# Substitutions in a minibinder for an FeS cluster biogenesis protein

Target, an FeS cluster biogenesis domain-containing protein from Desulfovibrionales: MISLTEEARKELEAYFEGKEKTPIRVYLAPGGCSGPRLALALDEPGEDDETSEDNGLTLCINKELAEKVGAVTVGMTHMGFVVESEIPLPSGGNGGGCSSCCGGCGSSGGCH

Starting binder, 66 residues: SRGWRMTILRKGGRPVVARAVLDDNGNIIYTFRYADDESIPVAESEIDERNLDFFFFMARRMLYNQ

Predicted complex (target, then binder):
Amino acid sequence: MISLTEEARKELEAYFEGKEKTPIRVYLAPGGCSGPRLALALDEPGEDDETSEDNGLTLCINKELAEKVGAVTVGMTHMGFVVESEIPLPSGGNGGGCSSCCGGCGSSGGCH
Amino acid sequence: SRGWRMTILRKGGRPVVARAVLDDNGNIIYTFRYADDESIPVAESEIDERNLDFFFFMARRMLYNQ
């Protein structure tokens, strides 16, 4: 299940005002120092996607990813969209020791 | 200075980190890099047009209308 905060919904509705609405995908993007993270993009759902509707907006996420992360909440900050999951992401790219480098890790993912 | 950051999609689906930074003169400086290797820049023409348009809308809205 994918939920939008009111702030995130307002901004998405503002974007789509006067435009054709495009489904919004939640997906797992490669991350820097903190490992993979959930991100948003405009994309069409495929056969392997689960879809959700929120007041006329269509959201989708890969079925296997949805099982791994559980419920997803899309929010906003003044610096970007924030996507949070019920179940923490797998730590495959998260090195374990790079707890203070989020967003600012310029040393090329070698953080440990 | 103020900034806005999104991970968006290149044509073909590869993730791109798009950044916008508002400078002291009121201009926004944009950069695009691959999410899996930020040492490699991405040209605007290589980015999916819908996602690029979304990023530009959000960057301007968030940086100018704070």

The binder's first strand pairs with the backbone of target Met79 and runs past target Tyr27 and Ala39. Its helix covers a largely nonpolar patch formed by target Leu12, Tyr15, Leu42 and Phe81. All structures here are computed, and each effect comes from comparing predicted interfaces rather than from measurement. Each mutant is made from and compared with the current lead, initially the starting binder.

## The helix face and the paired strand

If R2P, R5M and F54M are introduced into the binder, binding is predicted to improve, and this mutant becomes the current lead. Met5 keeps the backbone hydrogen bond to target Met79 while removing a positive charge near target Arg37, which may relieve repulsion. On the helix, Met54 retains the contacts of Phe54 with target Tyr15, Leu42 and Phe81, but not Leu12. Loop position 2 makes no lasting contact in either form. The individual contributions cannot be separated.

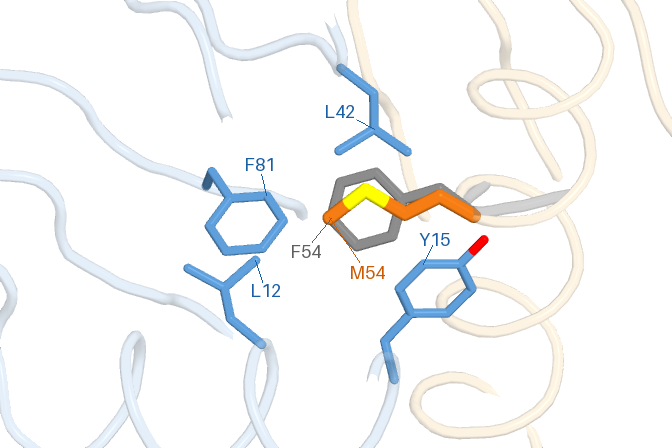
F54M beside target Leu12, Tyr15, Leu42 and Phe81, with the old side chain gray, the new one orange and target residues blue. These views use one predicted model apiece and draw its polar contacts as dashes; only those that persist from model to model count as bonds in the text.

The predicted interaction between the target and the D36L, M54V, F57D mutant suffers greatly. In the current lead, loop residue Asp36 rests on target Pro30, Met54 covers the nonpolar patch, and Phe57 lies against target Ala14 and Tyr15. The mutant cannot be placed reliably, so its contacts are unknown. A shorter, branched side chain and a new charge could plausibly spoil the helix's hydrophobic face.

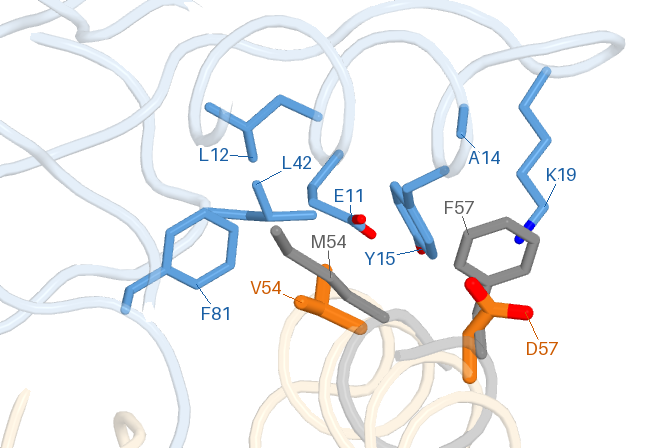
M54V and F57D with target Ala14, Tyr15, Leu42 and Phe81.

With T7I, M58V and M62I, modelled binding drops. Ile7 gains packing against target Ala29, Arg37 and Ala39 but lacks the backbone hydrogen bond from Thr7 to target Tyr27. Val58 only grazes target Glu11 and Phe81, which Met58 covers, and Ile62 trades target Glu11 and Met76 for His78. The branched helix residues may lack methionine's reach.

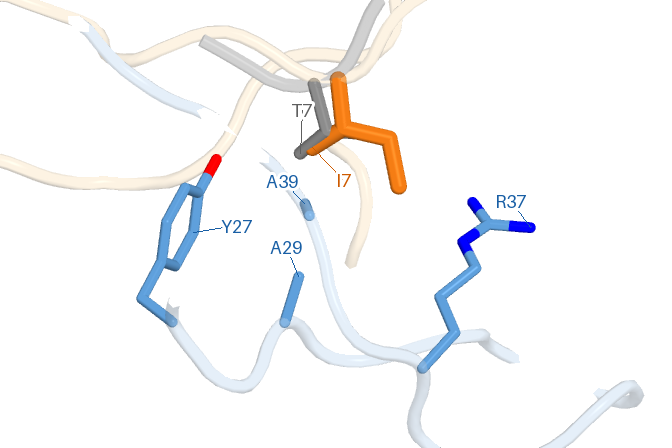
T7I near target Tyr27, Ala29, Arg37 and Ala39.

For the G3T, R50K, M54F mutant, binding is expected to stay about the same, and the current lead is kept. Phe54 regains target Leu12, while Lys50 loses the salt bridge that Arg50 makes from the helix to target Glu44, so the effects may offset each other. Strand position 3 brushes target His78 and Met79 either way.

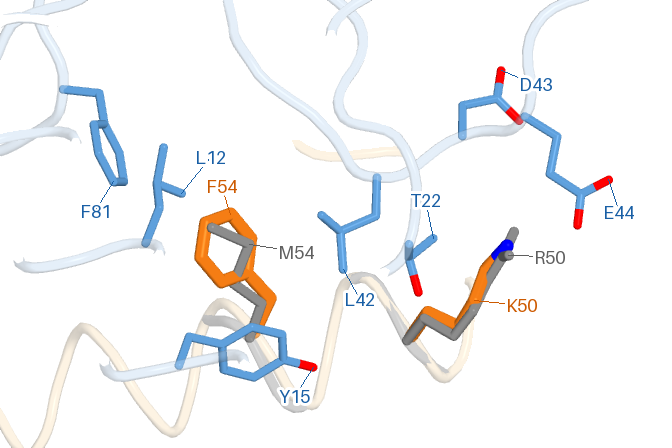
M54F and R50K with target Leu12, Tyr15, Leu42 and Glu44.

If T7K, I8V and N51D are introduced, binding is predicted to weaken. Lys7 lies against target Ala29 and Ala39 without the backbone bond to Tyr27, and its charge may be unwelcome near target Arg37. Position 8 remains marginal, and helix residue Asp51 keeps the hydrogen bond to the backbone of target Leu42. Binder Met6 and Leu9 lose target Phe81 and Asp43, respectively, suggesting a shifted strand.

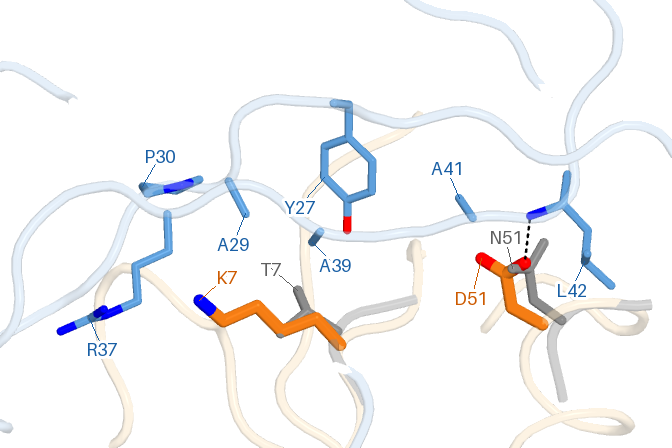
T7K and N51D with target Tyr27, Arg37, Ala39 and Leu42.

## The surfaces around target Phe81 and Tyr27

The computed interaction with the G3T, M58F mutant benefits, making it the current lead. Phe58 keeps methionine's contacts with target Glu11 and Phe81 and adds Leu12, Tyr15 and Met76, while binder Met54 gives up target Phe81. Thr3 still only skims the surface. The broad ring probably fills the nonpolar patch more fully, although M58F is not tested alone.

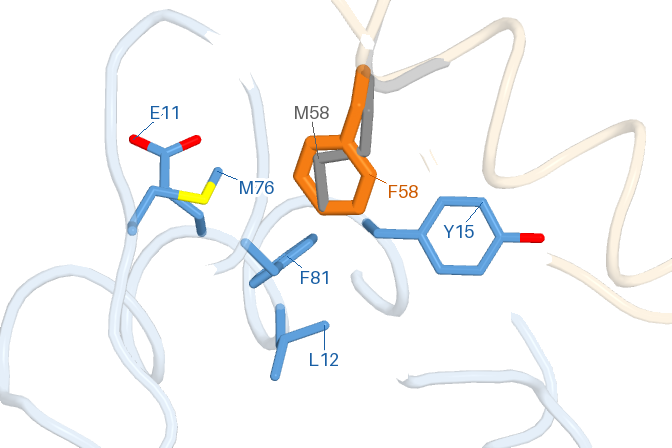
M58F among target Glu11, Leu12, Tyr15, Met76 and Phe81.

With T7E, P15Y and N51I, modelled binding drops sharply. Glu7 touches target Ala39 but loses the hydrogen bonds that Thr7 makes to target Tyr27 and Arg37 in the current lead. On the second strand, the new tyrosine keeps target Tyr27 but loses Pro30. Ile51 still touches target Leu42, but its side chain cannot hydrogen-bond to the backbone. The salt bridge from binder Arg50 also disappears, so lost polar anchoring is a likely cause.

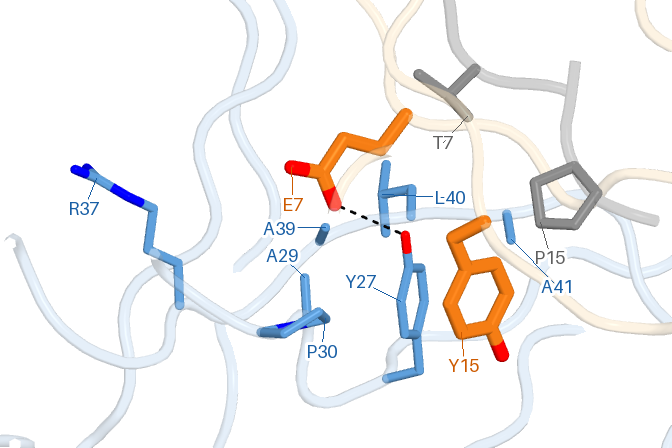
T7E and P15Y near target Tyr27, Pro30, Arg37 and Ala39.

For the W4F, T7D, F58M mutant, predicted binding deteriorates. On the first strand, Phe4 keeps target Met76, Met79 and Gly80 but lacks tryptophan's reach to His78 and Phe81. Met58 loses target Tyr15 and Met76. Asp7 forms a salt bridge with target Arg37 but gives up the backbone bond to Tyr27, and the charge pair apparently cannot make up for these losses.

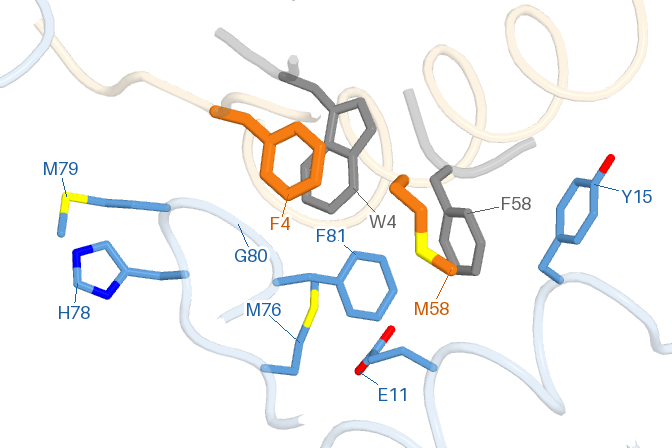
W4F and F58M with target Tyr15, Met76, His78 and Phe81.

If W4F and F58M are instead combined with P15S, binding is predicted to weaken greatly. Positions 4 and 58 shed the same contacts as before, and Ser15 keeps target Pro30 but loses proline's contact with Tyr27. Thinner packing across both strands and the helix may explain the result.

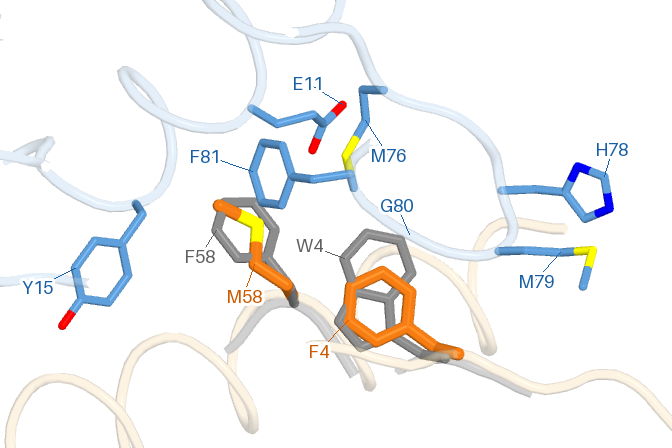
W4F and F58M near target Glu11, Met76, Met79 and Phe81.

The modelled interaction with the I8M, L9H mutant suffers badly. Leu9 spans target Tyr27, Ala41 and Asp43, whereas the more polar His9 reaches only Tyr27. Met8 gains a backbone hydrogen bond to target Tyr27, but binder Pro15 loses that ring and Met6 loses target Phe81. The strand seems to depend on side-chain fit as well as backbone bonding.

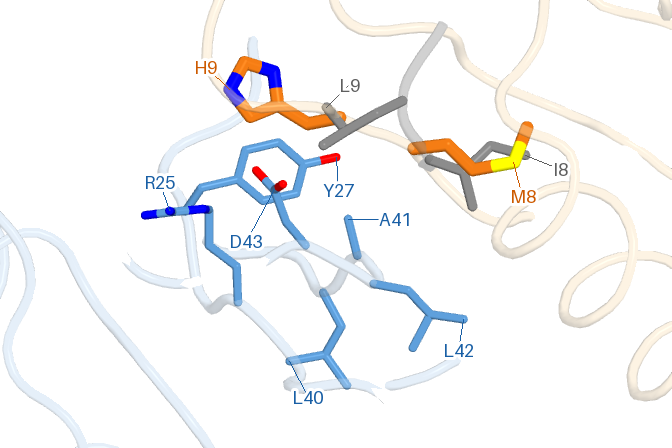
L9H and I8M beside target Tyr27, Ala41 and Asp43.

## The strand beside target Arg37

With W4L, T7I and M54F, computed binding drops. Ile7 keeps the backbone bond to target Tyr27 this time and lies against Ala29, Arg37 and Ala39, though without the hydrogen bond to Arg37. Leu4 hardly reaches the target surface that Trp4 covers. Phe54 gains target Leu12 as binder Phe58 loses Leu12 and Met76, suggesting that the two rings compete for space.

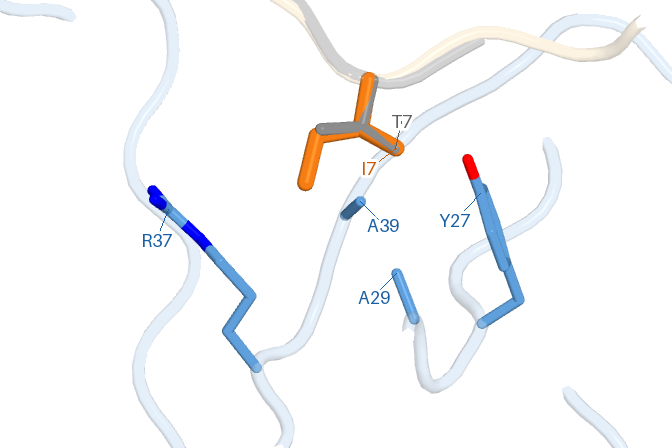
T7I with target Tyr27, Ala29, Arg37 and Ala39.

For the W4F, T7Y, P15S mutant, predicted binding improves, and it becomes the current lead. Tyr7 preserves threonine's hydrogen bonds to target Tyr27 and Arg37 while adding packing against Ala29, Arg37 and Ala39. Ser15 keeps proline's contacts with target Tyr27 and Pro30 and adds a hydrogen bond to Tyr27. Phe4 again covers less than tryptophan. Since W4F and P15S fare poorly alongside F58M, their value seems to depend on context, here a tyrosine that both packs and bonds, with Phe58 retained.

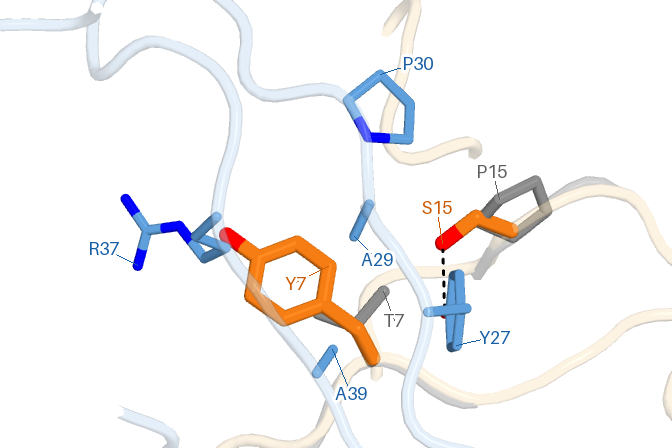
T7Y and P15S with target Tyr27, Ala29, Pro30, Arg37 and Ala39.

If Y7D and D36E are introduced, binding is expected to weaken greatly. Asp7 again pairs with target Arg37 and loses the backbone bond to Tyr27, while binder Ser15 stops packing against target Tyr27 and Pro30. Glu36 touches target Pro30 as Asp36 does, making removal of the ring the likelier cause.

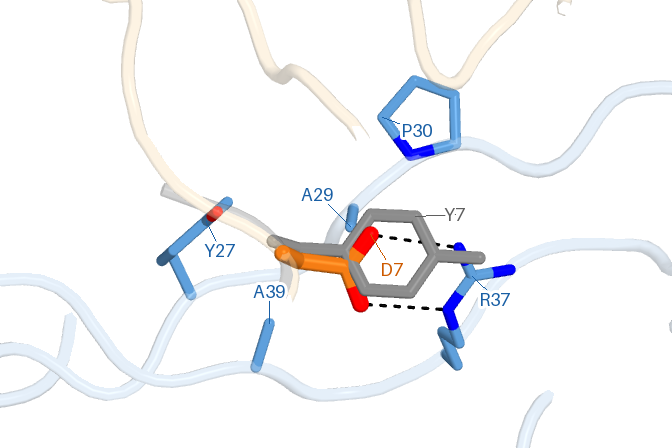
Y7D near target Tyr27, Ala29, Arg37 and Ala39.

The predicted interaction with the Y7L, L9M, F57L mutant suffers severely. Leu7 still meets target Arg37 and Ala39 but loses Ala29 and tyrosine's hydrogen bonds. Met9 loses target Asp43, Leu57 loses target Ala14, and binder Asp53 no longer bonds to target Tyr15. Hydrophobic character alone appears insufficient to preserve the fit.

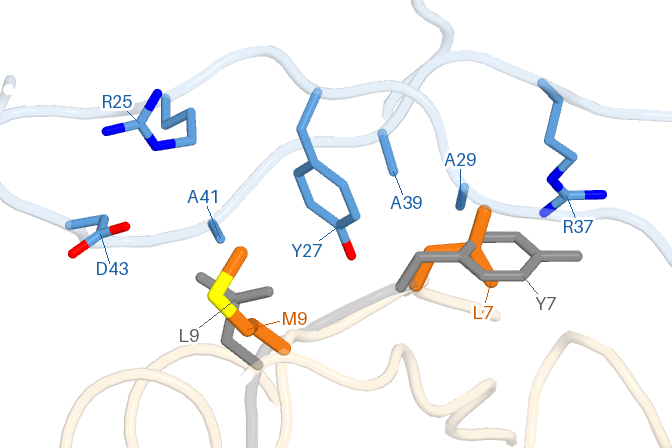
Y7L and L9M with target Tyr27, Arg37, Ala41 and Asp43.

## The helix core and the rim

With M6L, I8M and M54F, modelled binding drops steeply. Leu6 scarcely reaches target Phe81, against which Met6 rests. Met8 gains a backbone bond to target Tyr27 as Tyr7 loses its own. Phe54 exchanges target Leu40 and Ala41 for Leu12 and Phe81, and binder Phe58 again loses target Met76. Both strand and helix appear disturbed.

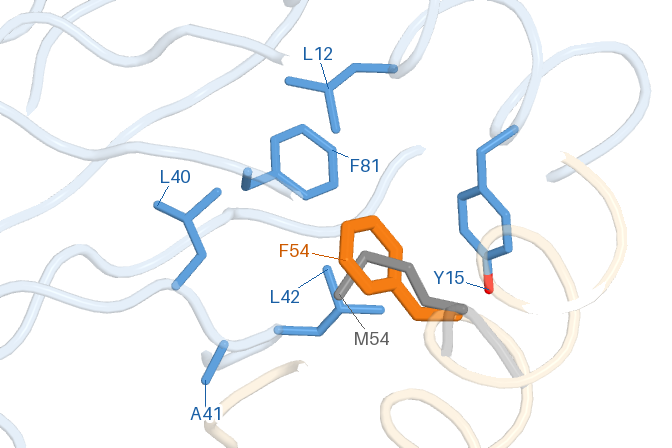
M54F among target Leu12, Tyr15, Leu40, Ala41, Leu42 and Phe81.

For the M54R, F58R mutant, predicted binding deteriorates greatly. Met54 and Phe58 together cover the nonpolar patch, and with arginines in their place no dependable arrangement of the complex emerges. The cost of burying charged groups is a reasonable explanation, though there are no contacts to confirm it.

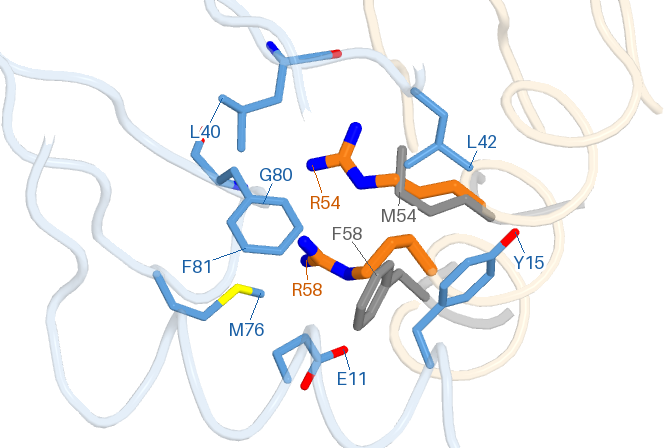
F58R and M54R with target Tyr15, Leu42, Met76 and Phe81.

If T3F and A35Y are introduced, binding is predicted to weaken sharply. Phe3 settles against target Met79, which Thr3 only brushes. Loop residue Ala35 touches just target Pro30, whereas Tyr35 also meets Ala29, Gly31 and Ser34 and hydrogen-bonds to Arg37 and the Gly35 backbone. Binder Tyr7, Leu9 and Ser15 lose target Ala29, Asp43 and Pro30, respectively. The new bulk may displace them, but the contacts do not readily explain so large a decline.

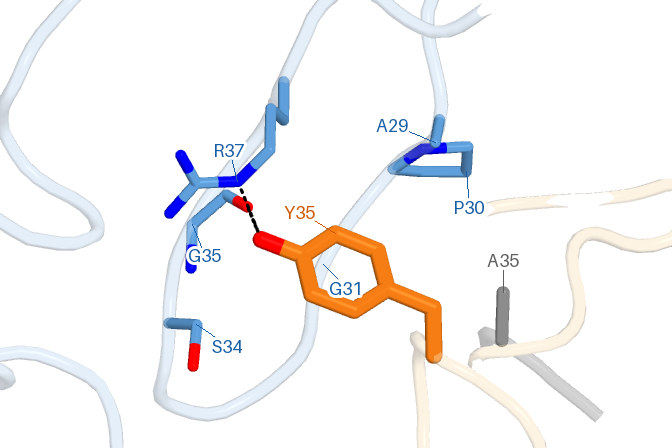
A35Y beside target Ala29, Pro30, Gly31, Ser34, Gly35 and Arg37.

The computed interaction with the E49D, M54F mutant suffers. Helix position 49 has no persistent target contact in either form. Phe54 gains target Leu12 but loses Leu40 and Ala41, and binder Phe58 once more loses target Met76, consistent with crowding between the rings.

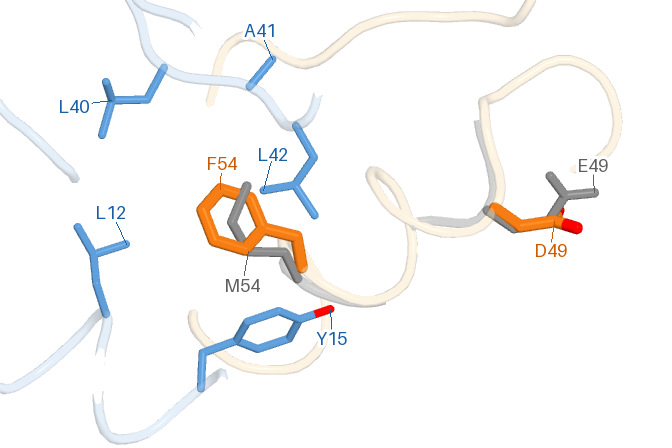
M54F and E49D with target Leu12, Tyr15, Leu40, Ala41 and Leu42.

## The whole interface

The best design is the lead produced by W4F, T7Y and P15S, which also carries R2P, G3T, R5M, F54M and M58F. It is predicted to bind far better than the starting binder, and its interface is modelled with confidence.

Final binder: SPTFMMYILRKGGRSVVARAVLDDNGNIIYTFRYADDESIPVAESEIDERNLDMFFFFARRMLYNQ

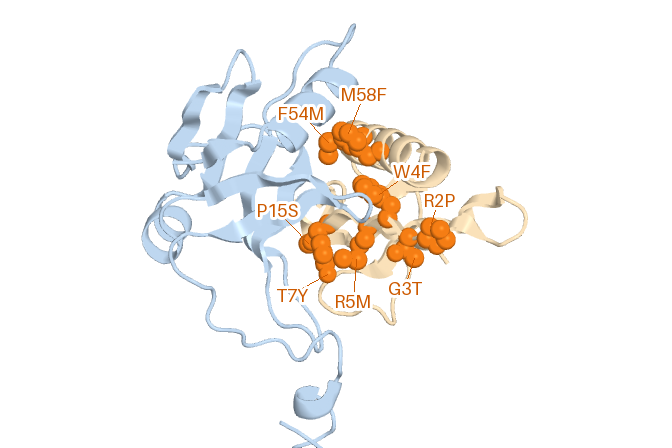
The final complex, with the target pale blue, the binder pale orange and side chains that differ from the start as orange spheres.

Because the substitutions come in groups, preferences at single positions are inferences. On the helix, the predictions favor aromatic Phe58 over target Leu12, Tyr15, Met76 and Phe81, with flexible Met54 beside it and Phe57 against target Ala14 and Tyr15. Around this core, binder Arg50, Asp53 and Arg61 pair with target Glu44, Lys19 and Glu11, respectively, and Asn51 bonds to the backbone of target Leu42.

On the strands, the predictions favor an aromatic residue at 4, an uncharged one at 5, methionine at 6 and leucine at 9. At 7 they favor tyrosine, which both packs and hydrogen-bonds at target Arg37, accompanied by a small, polar Ser15 near target Tyr27.

They disfavor designs with charges in the helix core or at position 7, smaller side chains at 57 or 58, methionine at 8, or added bulk at 3 and 35 together. They also disfavor phenylalanine at 54 once Phe58 is present.